# Editing a minibinder against a Streptomyces DsbA family protein

The target was a DsbA family protein from an unclassified Streptomyces.

Target sequence: MSDSSPVSASAPVLDVWCELQCPDCHGALDDIRALRARYGDRLELRLRHFPLEKHRHAFAAAQAAEEAMAQGQGWAYVEAVLGRVAELDRKGEPFLVETARELGLDAEEFDTALIDGRHILIVDADQAEGKAIGVTGTPTYVIGGERLDGGKSQEGLRERIEEIADRLLAERA

Starting minibinder sequence: SLLARFRAGEGDAMSIEELVALFRELIRARDAATARAVLEVIRRKSPERVLIIDHIERQVEQLEEELEEDDRRGGRRR

Structure prediction before any mutation:
């Protein structure tokens, strides 16, 4: 039995609609890291894909993130790609495979996954849900039923997320 | 099978999920001609799904180029 989590009510979920060619999502990495450090397993951060039509490689990058997740290094992959958005813009899909190799992922399987479309439906379903709940840009956060638009440079965004998370955790306690 | 239903002319009745699953099998089988036919059904049924359509088209084009390049480079035997 796990001693670290004696009660397993579902943790509150923070959905982060993001896409890997978006500079604003790169700017959000510090907040994402701070939230993960503050809450640990008490807050589930879920990456939700919202590839923007204007970004040529965003759909492929979303599939790449899903493959990295399947290989056990999804968040590390997302951070590596977002930290090098200009290279993704310039090099395209070869950069996605090279990044996987640099992280020690199975690059041959990675390349196959980008070709055979195994993650197409996951990415499409995320985007469709995002549109249905009113996501129009990235990053967009959803927690406790509240949608927070991180792409409009709203100050205090992490603080608002923390207020909601703390309330939800107190309600579950 | 999804391929059998598609070849029987039922493509327009297949869901986007079924068509994408069929597409995956066709790419793995390196059947570019049928994969392109599936793309055209998706384009007709769901033209608003621009990102899926663009991605699938690029993968079909890539496969077509690979098959043509194999012919040129290898001097294929019959």
């Amino acid at each position: 039995m796990s001693d670290s989590s004696p009660v397993s009510a579902s943790a509150p979920v923070l959905d982060v609609w993001c896409e890997l060619q978006c500079p604003d999502c790169h700017g959000a990495l510090d907040d994402i890291r701070a939230l993960r450090a503050r809450y640990g397993d008490r807050l589930e951060l879920r990456l939700r894909h919202f590839p923007l039509e204007k970004h040529r490689h965003a759909f492929a990058a979303a599939q790449a993130a899903e493959e990295a997740m399947a290989q056990g290094q999804g968040w590390a992959y997302v951070e590596a790609v977002l930290g090098r958005v200009a290279e993704l813009d310039r090099k395209g899909e070869p950069f996605l495979v090279e990044t996987a190799r640099e992280l020690g992922l199975d690059a041959e399987e990675f390349d196959t996954a980008l070709i055979d479309g195994r993650h197409i439906l996951i990415v499409d379903a995320d985007q469709a849900e995002g549109k249905a709940i009113g996501v129009t840009g990235t990053p967009t956060y959803v927690i406790g039923g509240e949608r927070l638009d991180g792409g409009k440079s709203q100050e205090g965004l992490r603080e608002r997320i923390e207020e909601i998370a703390d309330r939800l955790l107190a309600e579950r306690a | 099978s999804l391929l059998a239903r598609f070849r029987a002319g039922e493509g327009d009745a297949m869901s986007i999920e079924e068509l994408v699953a069929l597409f995956r099998e066709l790419i793995r089988a390196r059947d570019a001609a049928t994969a392109r036919a599936v793309l055209e059904v998706i384009r007709r049924k769901s033209p608003e799904r621009v990102l899926i359509i663009d991605h699938i088209e690029r993968q079909v084009e890539q496969l077509e180029e690979e098959l043509e390049e194999d012919d040129r480079r290898g001097g294929r035997r019959r």

All structures and binding outcomes here came from computational prediction, and none was measured experimentally.

## Contacts near target Ile115 and Leu121

The first design made Q59R+Q62R in binder helix 4. Gln59 had rested against target Ile115, while Gln62 had no lasting contact. Predicted binding was greatly improved, and this design became the current lead. Arg59 kept the Ile115 contact, formed a salt bridge with target Glu93 and hydrogen-bonded to the backbone of target Leu114. Binder Arg24 also gained a hydrogen bond to the backbone of target Asp116. Arginine's reach and charge probably suited position 59, although Arg62, still without a steady partner, may have contributed.

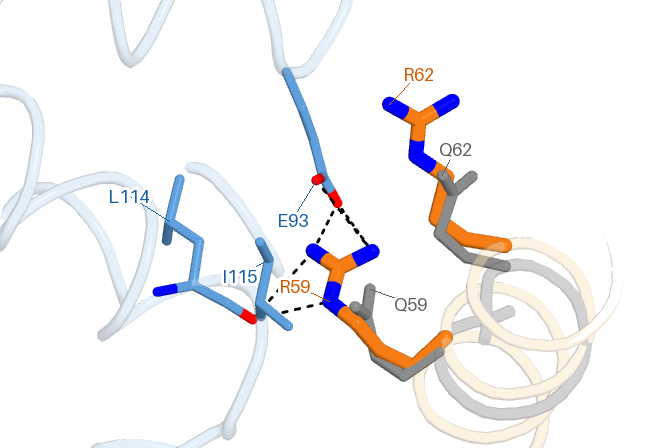
Q59R+Q62R near target Glu93, Leu114 and Ile115, with old side chains in gray, new ones in orange and target residues in blue. The close-ups each come from a single predicted structure, whose polar contacts are dashed; the text goes by what most predictions agree on, which may be fewer bonds.

Next came V20P+R58A. Val20, in binder helix 2, had nestled against target Ile120 and Leu121, and Arg58, in helix 4, lay near the similarly charged target Arg56. The predicted effect was strongly negative. Pro20 touched only Leu121, Ala58 had no stable contact, and binder Arg24 lost its backbone hydrogen bond. Proline may have strained the helix as well as covering less of the hydrophobic surface.

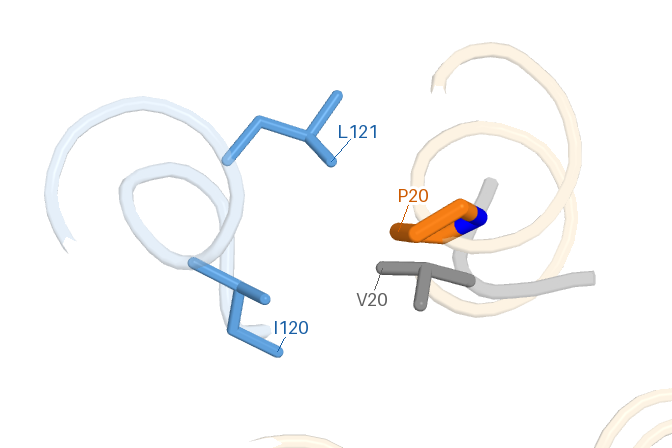
V20P beside target Ile120 and Leu121.

I27T+R58K changed a helix 2 isoleucine that leaned on target Ile115, along with the arginine near target Arg56. The pair was predicted to be harmful. Thr27 only grazed target Ile115 and Asp116, and Lys58 found no regular partner. Smaller and more polar than isoleucine, threonine plausibly made a poorer cover for Ile115.

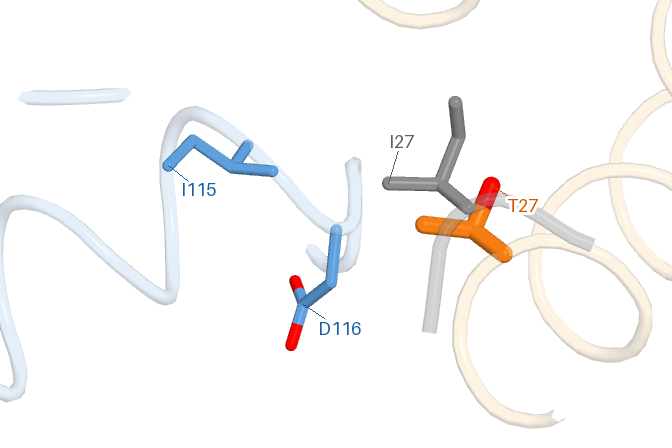
I27T beside target Ile115 and Asp116.

## Contacts near target Gly117, Glu53 and Asp124

In R24N+L51I, the helix 2 arginine had bonded to the backbone of target Asp116 and lain against Gly117 and Arg118. The helix 4 leucine had touched target Pro51, Glu53 and Phe59. The result was a large predicted loss. Asn24 reached only Gly117, hydrogen-bonding to its backbone, and Ile51 lost Pro51. Binder Arg59 also lost its salt bridge and hydrogen bond. Asparagine's shorter reach or isoleucine's earlier branching could have unsettled the fit.

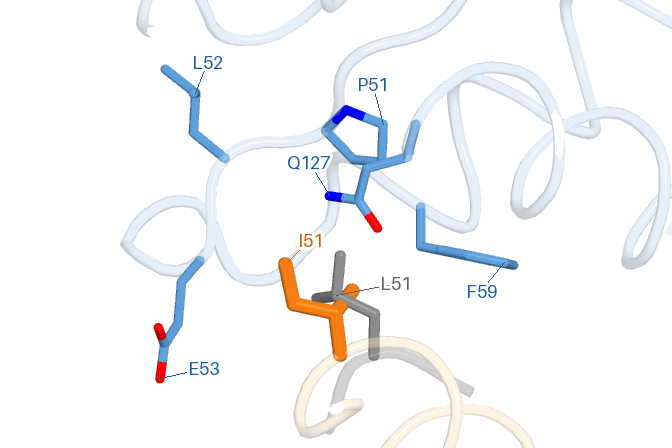
L51I among target Pro51, Leu52, Glu53, Phe59 and Gln127.

F23L+V50M altered two marginal contacts: binder Phe23 in helix 2 had brushed target Ile120, and Val50 in helix 4 had brushed target Glu53. The edits were predicted to destabilize the complex severely. Leu23 had no persistent contact, and Met50 still just skimmed Glu53. Such small contact changes did not explain the result; the binder's own packing may have suffered.

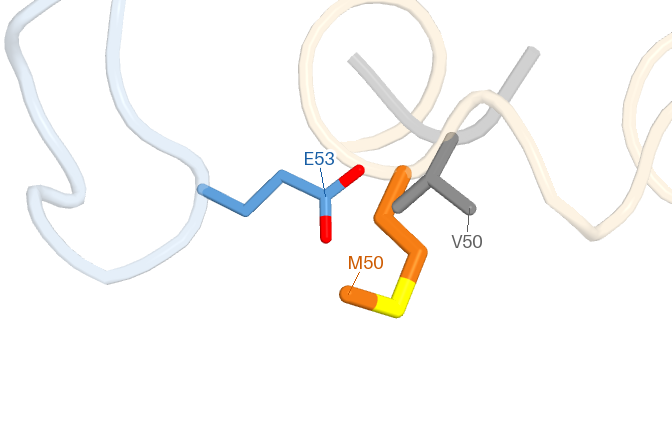
V50M beside target Glu53.

The following design was R7E+R49K. Arg7, in binder helix 1, had no steady target contact, while Arg49, in a loop, formed a salt bridge with target Asp124. This combination was predicted to be helpful and became the current lead. Lys49 preserved the bridge and also lay against Asp124, while Glu7 remained unengaged. Lysine may have fitted the acid more snugly, though an indirect effect of the charge reversal at position 7 was also possible.

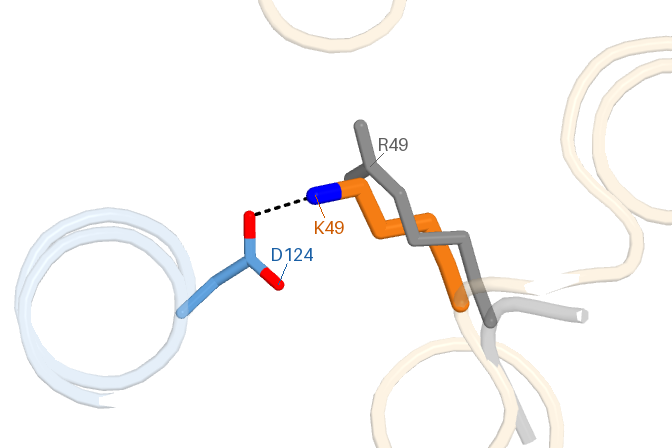
R49K beside target Asp124.

## Contacts near target Glu93 and Asp116

L51G+R59L replaced the leucine that met target Pro51, Glu53 and Phe59, and the arginine that engaged target Glu93, Leu114 and Ile115. Predicted binding was reduced. Gly51 hardly reached Phe59, Leu59 retained only Ile115, and a salt bridge between binder Arg28 and target Asp116 disappeared. Glycine has no side chain to bury and leucine's cannot form polar bonds, so either edit could have been responsible.

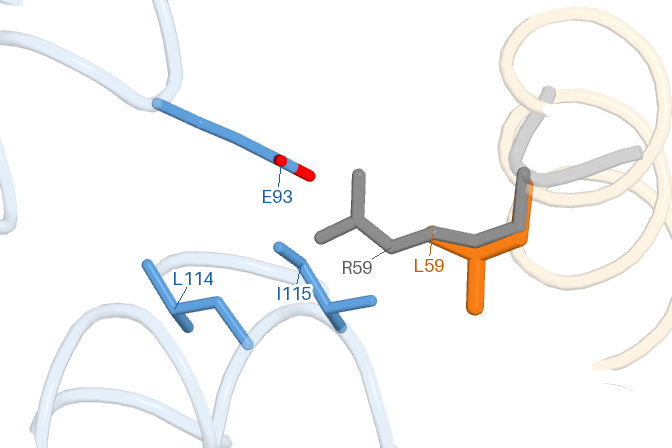
R59L near target Glu93, Leu114 and Ile115.

R24W+H55A exchanged the arginine lying along target Asp116, Gly117 and Arg118, and a helix 4 histidine that touched target Phe59 and Ile120 and hydrogen-bonded to Gln63. A large loss was predicted. Trp24 spread across target Ile115, Asp116, Gly117 and Ile120 but lacked the backbone hydrogen bond, and Ala55 kept only Phe59. Binder Val20 lost Ile120, and Arg28 lost its salt bridge. Added bulk at position 24 apparently could not offset the missing polar bonds and the space left at position 55.

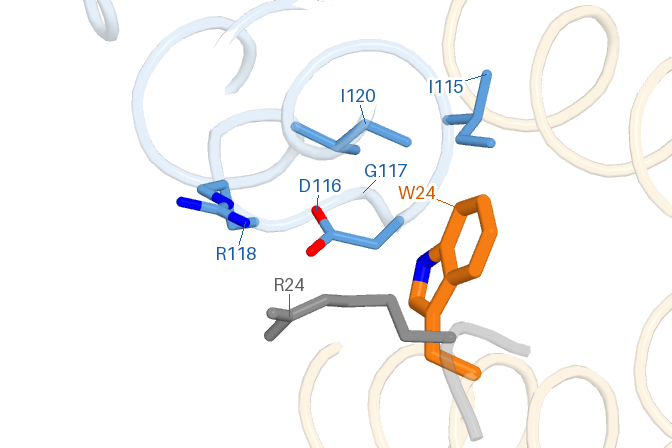
R24W near target Ile115, Asp116, Gly117, Arg118 and Ile120.

R58K+R59M edited neighboring binder arginines, one near target Arg56 and the other bonded to target Glu93 and Leu114. The predicted effect was sharply negative. The binder could not be placed reliably, so its new contacts were unknown. Methionine, like leucine, cannot form the Glu93 salt bridge, but Lys58 had also appeared in an earlier predicted loss and may have shared the blame.

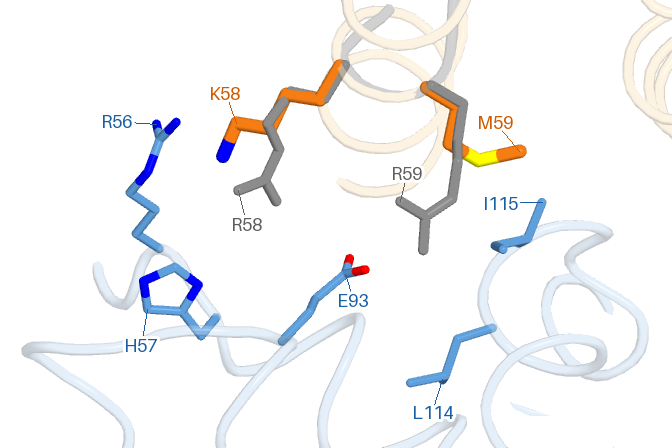
R59M+R58K laid onto the earlier design's pose, near target Arg56, His57, Glu93, Leu114 and Ile115.

V20A+R24N shortened two helix 2 side chains: the valine against target Ile120 and Leu121, and the arginine bonded to the backbone of target Asp116. The design was predicted to be very harmful. Ala20 held only Leu121, and Asn24 touched Asp116 without a hydrogen bond. Both replacements were probably too short to span the original contacts.

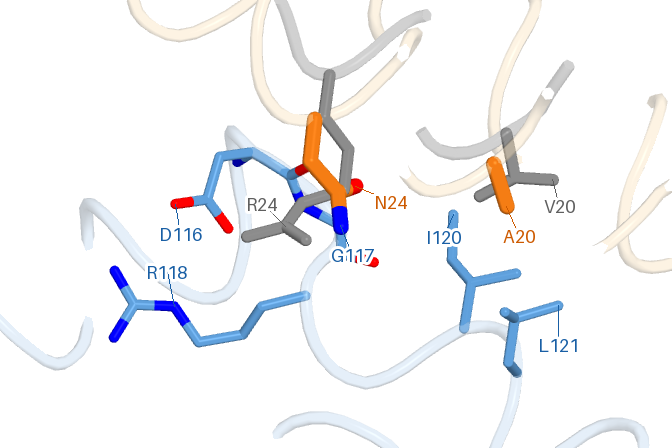
R24N+V20A near target Asp116, Gly117, Arg118, Ile120 and Leu121.

## The surface around target Phe59 and Ile120

L51I+R58E revisited the leucine against target Pro51, Glu53 and Phe59, and reversed the binder charge near target Arg56. Predicted binding was greatly reduced. Ile51 again missed Pro51, and Glu58 formed no lasting pair with Arg56. Leucine's shape seemed to matter, and the like charges at binder Arg58 and target Arg56 were perhaps less of a liability than they looked.

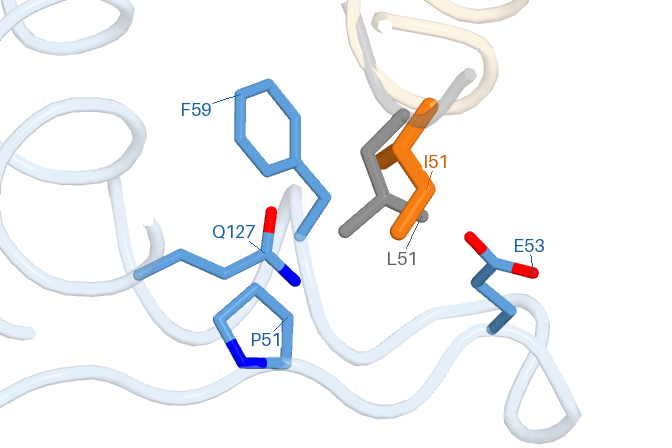
L51I among target Pro51, Glu53, Phe59 and Gln127.

V20G+L51V trimmed both the binder's contact with target Ile120 and Leu121 and its contact with target Pro51, Glu53 and Phe59. The edits were predicted to destabilize the complex heavily. No trustworthy binding arrangement emerged. Losing hydrophobic surface on two helices at once was a plausible cause, as was glycine's weak tendency to form a helix.

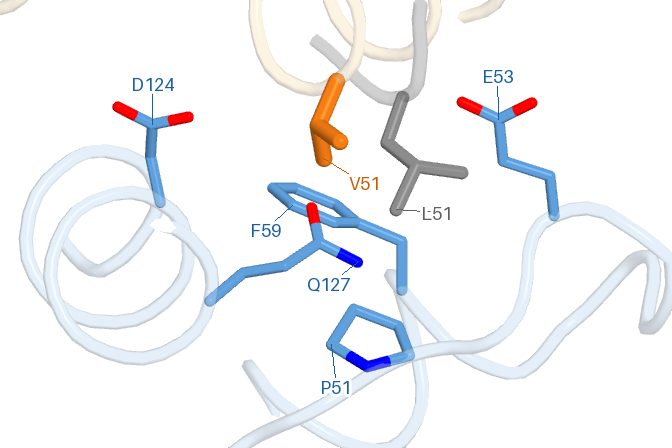
L51V near target Pro51, Glu53, Phe59, Asp124 and Gln127.

H55F+R73T lay in binder helix 4, where His55 had met target Phe59, Ile120 and Gln63, and Arg73 had no steady contact. The outcome was a predicted gain, making this the current lead. Phe55 gave up the hydrogen bond but nestled among target Phe59, Ala60, Gln63, Gly117 and Ile120. Binder Arg24 gained a salt bridge with target Asp116, and binder Ile52 reached target Phe59. Thr73 remained unengaged. The larger, nonpolar ring probably filled this mostly hydrophobic site better, though the edits were not tested separately.

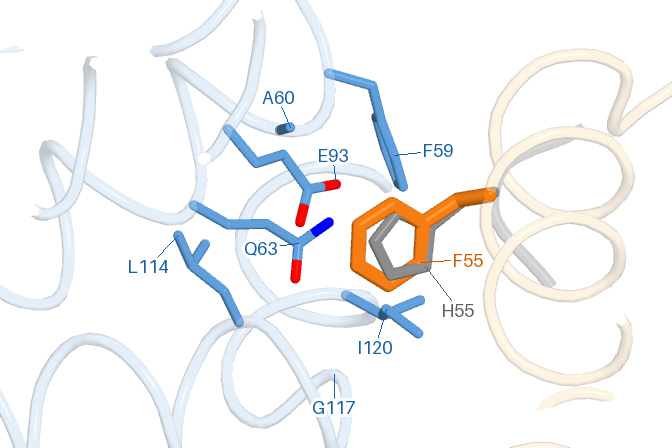
H55F near target Phe59, Ala60, Gln63, Gly117 and Ile120.

V20W+I52W enlarged the valine against target Ile120 and Leu121, and the helix 4 isoleucine against target Phe59, Ile120 and Asp124. Predicted binding was much reduced. The binder shifted: Trp20 touched only Ile120, while Trp52 met target Pro51, Phe59, Val123, Asp124 and Gln127. Binder Arg24 lost both polar bonds to target Asp116. The bulky rings likely pushed the helices out of their earlier fit.

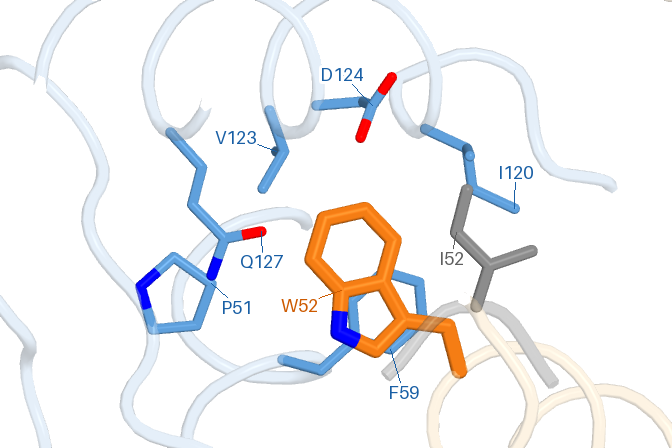
I52W among target Pro51, Phe59, Ile120, Val123, Asp124 and Gln127.

V20M+F55N changed the same valine and the phenylalanine seated among target Phe59, Ala60, Gln63, Gly117 and Ile120. The predicted effect was strongly negative. Met20 kept both Ile120 and Leu121, but Asn55 retained only Phe59 and a hydrogen bond to Gln63. Binder Arg24 lost its backbone hydrogen bond, and Ile52 lost Phe59. Together with the alanine and histidine variants, this suggested that filling the site at position 55 mattered more than bonding to Gln63, although Met20 could not be cleared.

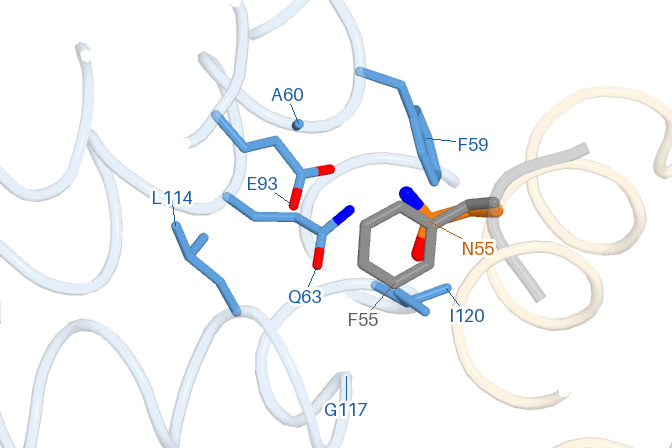
F55N near target Phe59, Ala60, Gln63, Gly117 and Ile120.

## The interface as a whole

The best design carried R7E+R49K+H55F+Q59R+Q62R+R73T. Its predicted binding was greatly improved over the start, and its interface was modelled with confidence.

Final sequence: SLLARFEAGEGDAMSIEELVALFRELIRARDAATARAVLEVIRRKSPEKVLIIDFIERRVERLEEELEEDDRTGGRRR

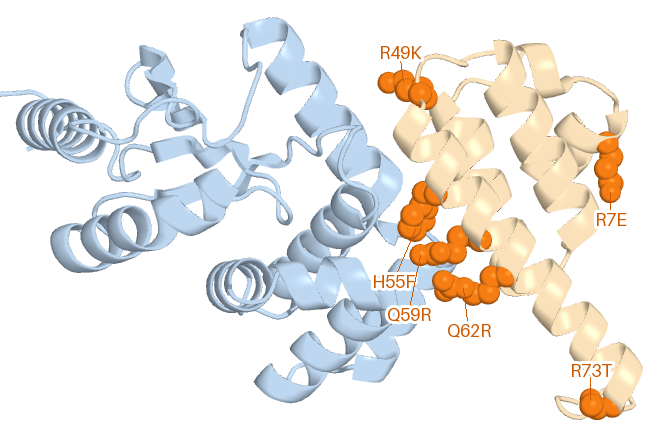
The whole final complex, with the target in pale blue, the binder in pale orange and side chains that differ from the start as orange spheres.

The predictions favored a closely fitted hydrophobic center. Binder position 55 was best served by a nonpolar aromatic ring between target Phe59 and Ile120. Around it, medium-sized aliphatic side chains were preferred: binder Val20 against target Ile120 and Leu121, Ile27 against Ile115, Leu51 against Pro51 and Phe59, and Ile52 against Phe59 and Ile120.

At the rim, the predictions favored long, positively charged side chains. In the final model, binder Arg24 and Arg28 paired with target Asp116, Lys49 with Asp124, and both Arg59 and Arg62 with Glu93. Binder Arg24, Arg58 and Arg59 also hydrogen-bonded to the target backbone, Arg58 at target Arg56, which may explain why it was worth keeping despite the like charge.

The predictions argued against shrinking the central side chains, crowding positions 20 and 52 with tryptophan, putting proline or glycine in the contact helices, and replacing binder Arg24, Arg58 or Arg59. Even the marginal binder Phe23 and Val50 seemed best left alone. Because edits always came in pairs, these preferences remained inferences about individual positions.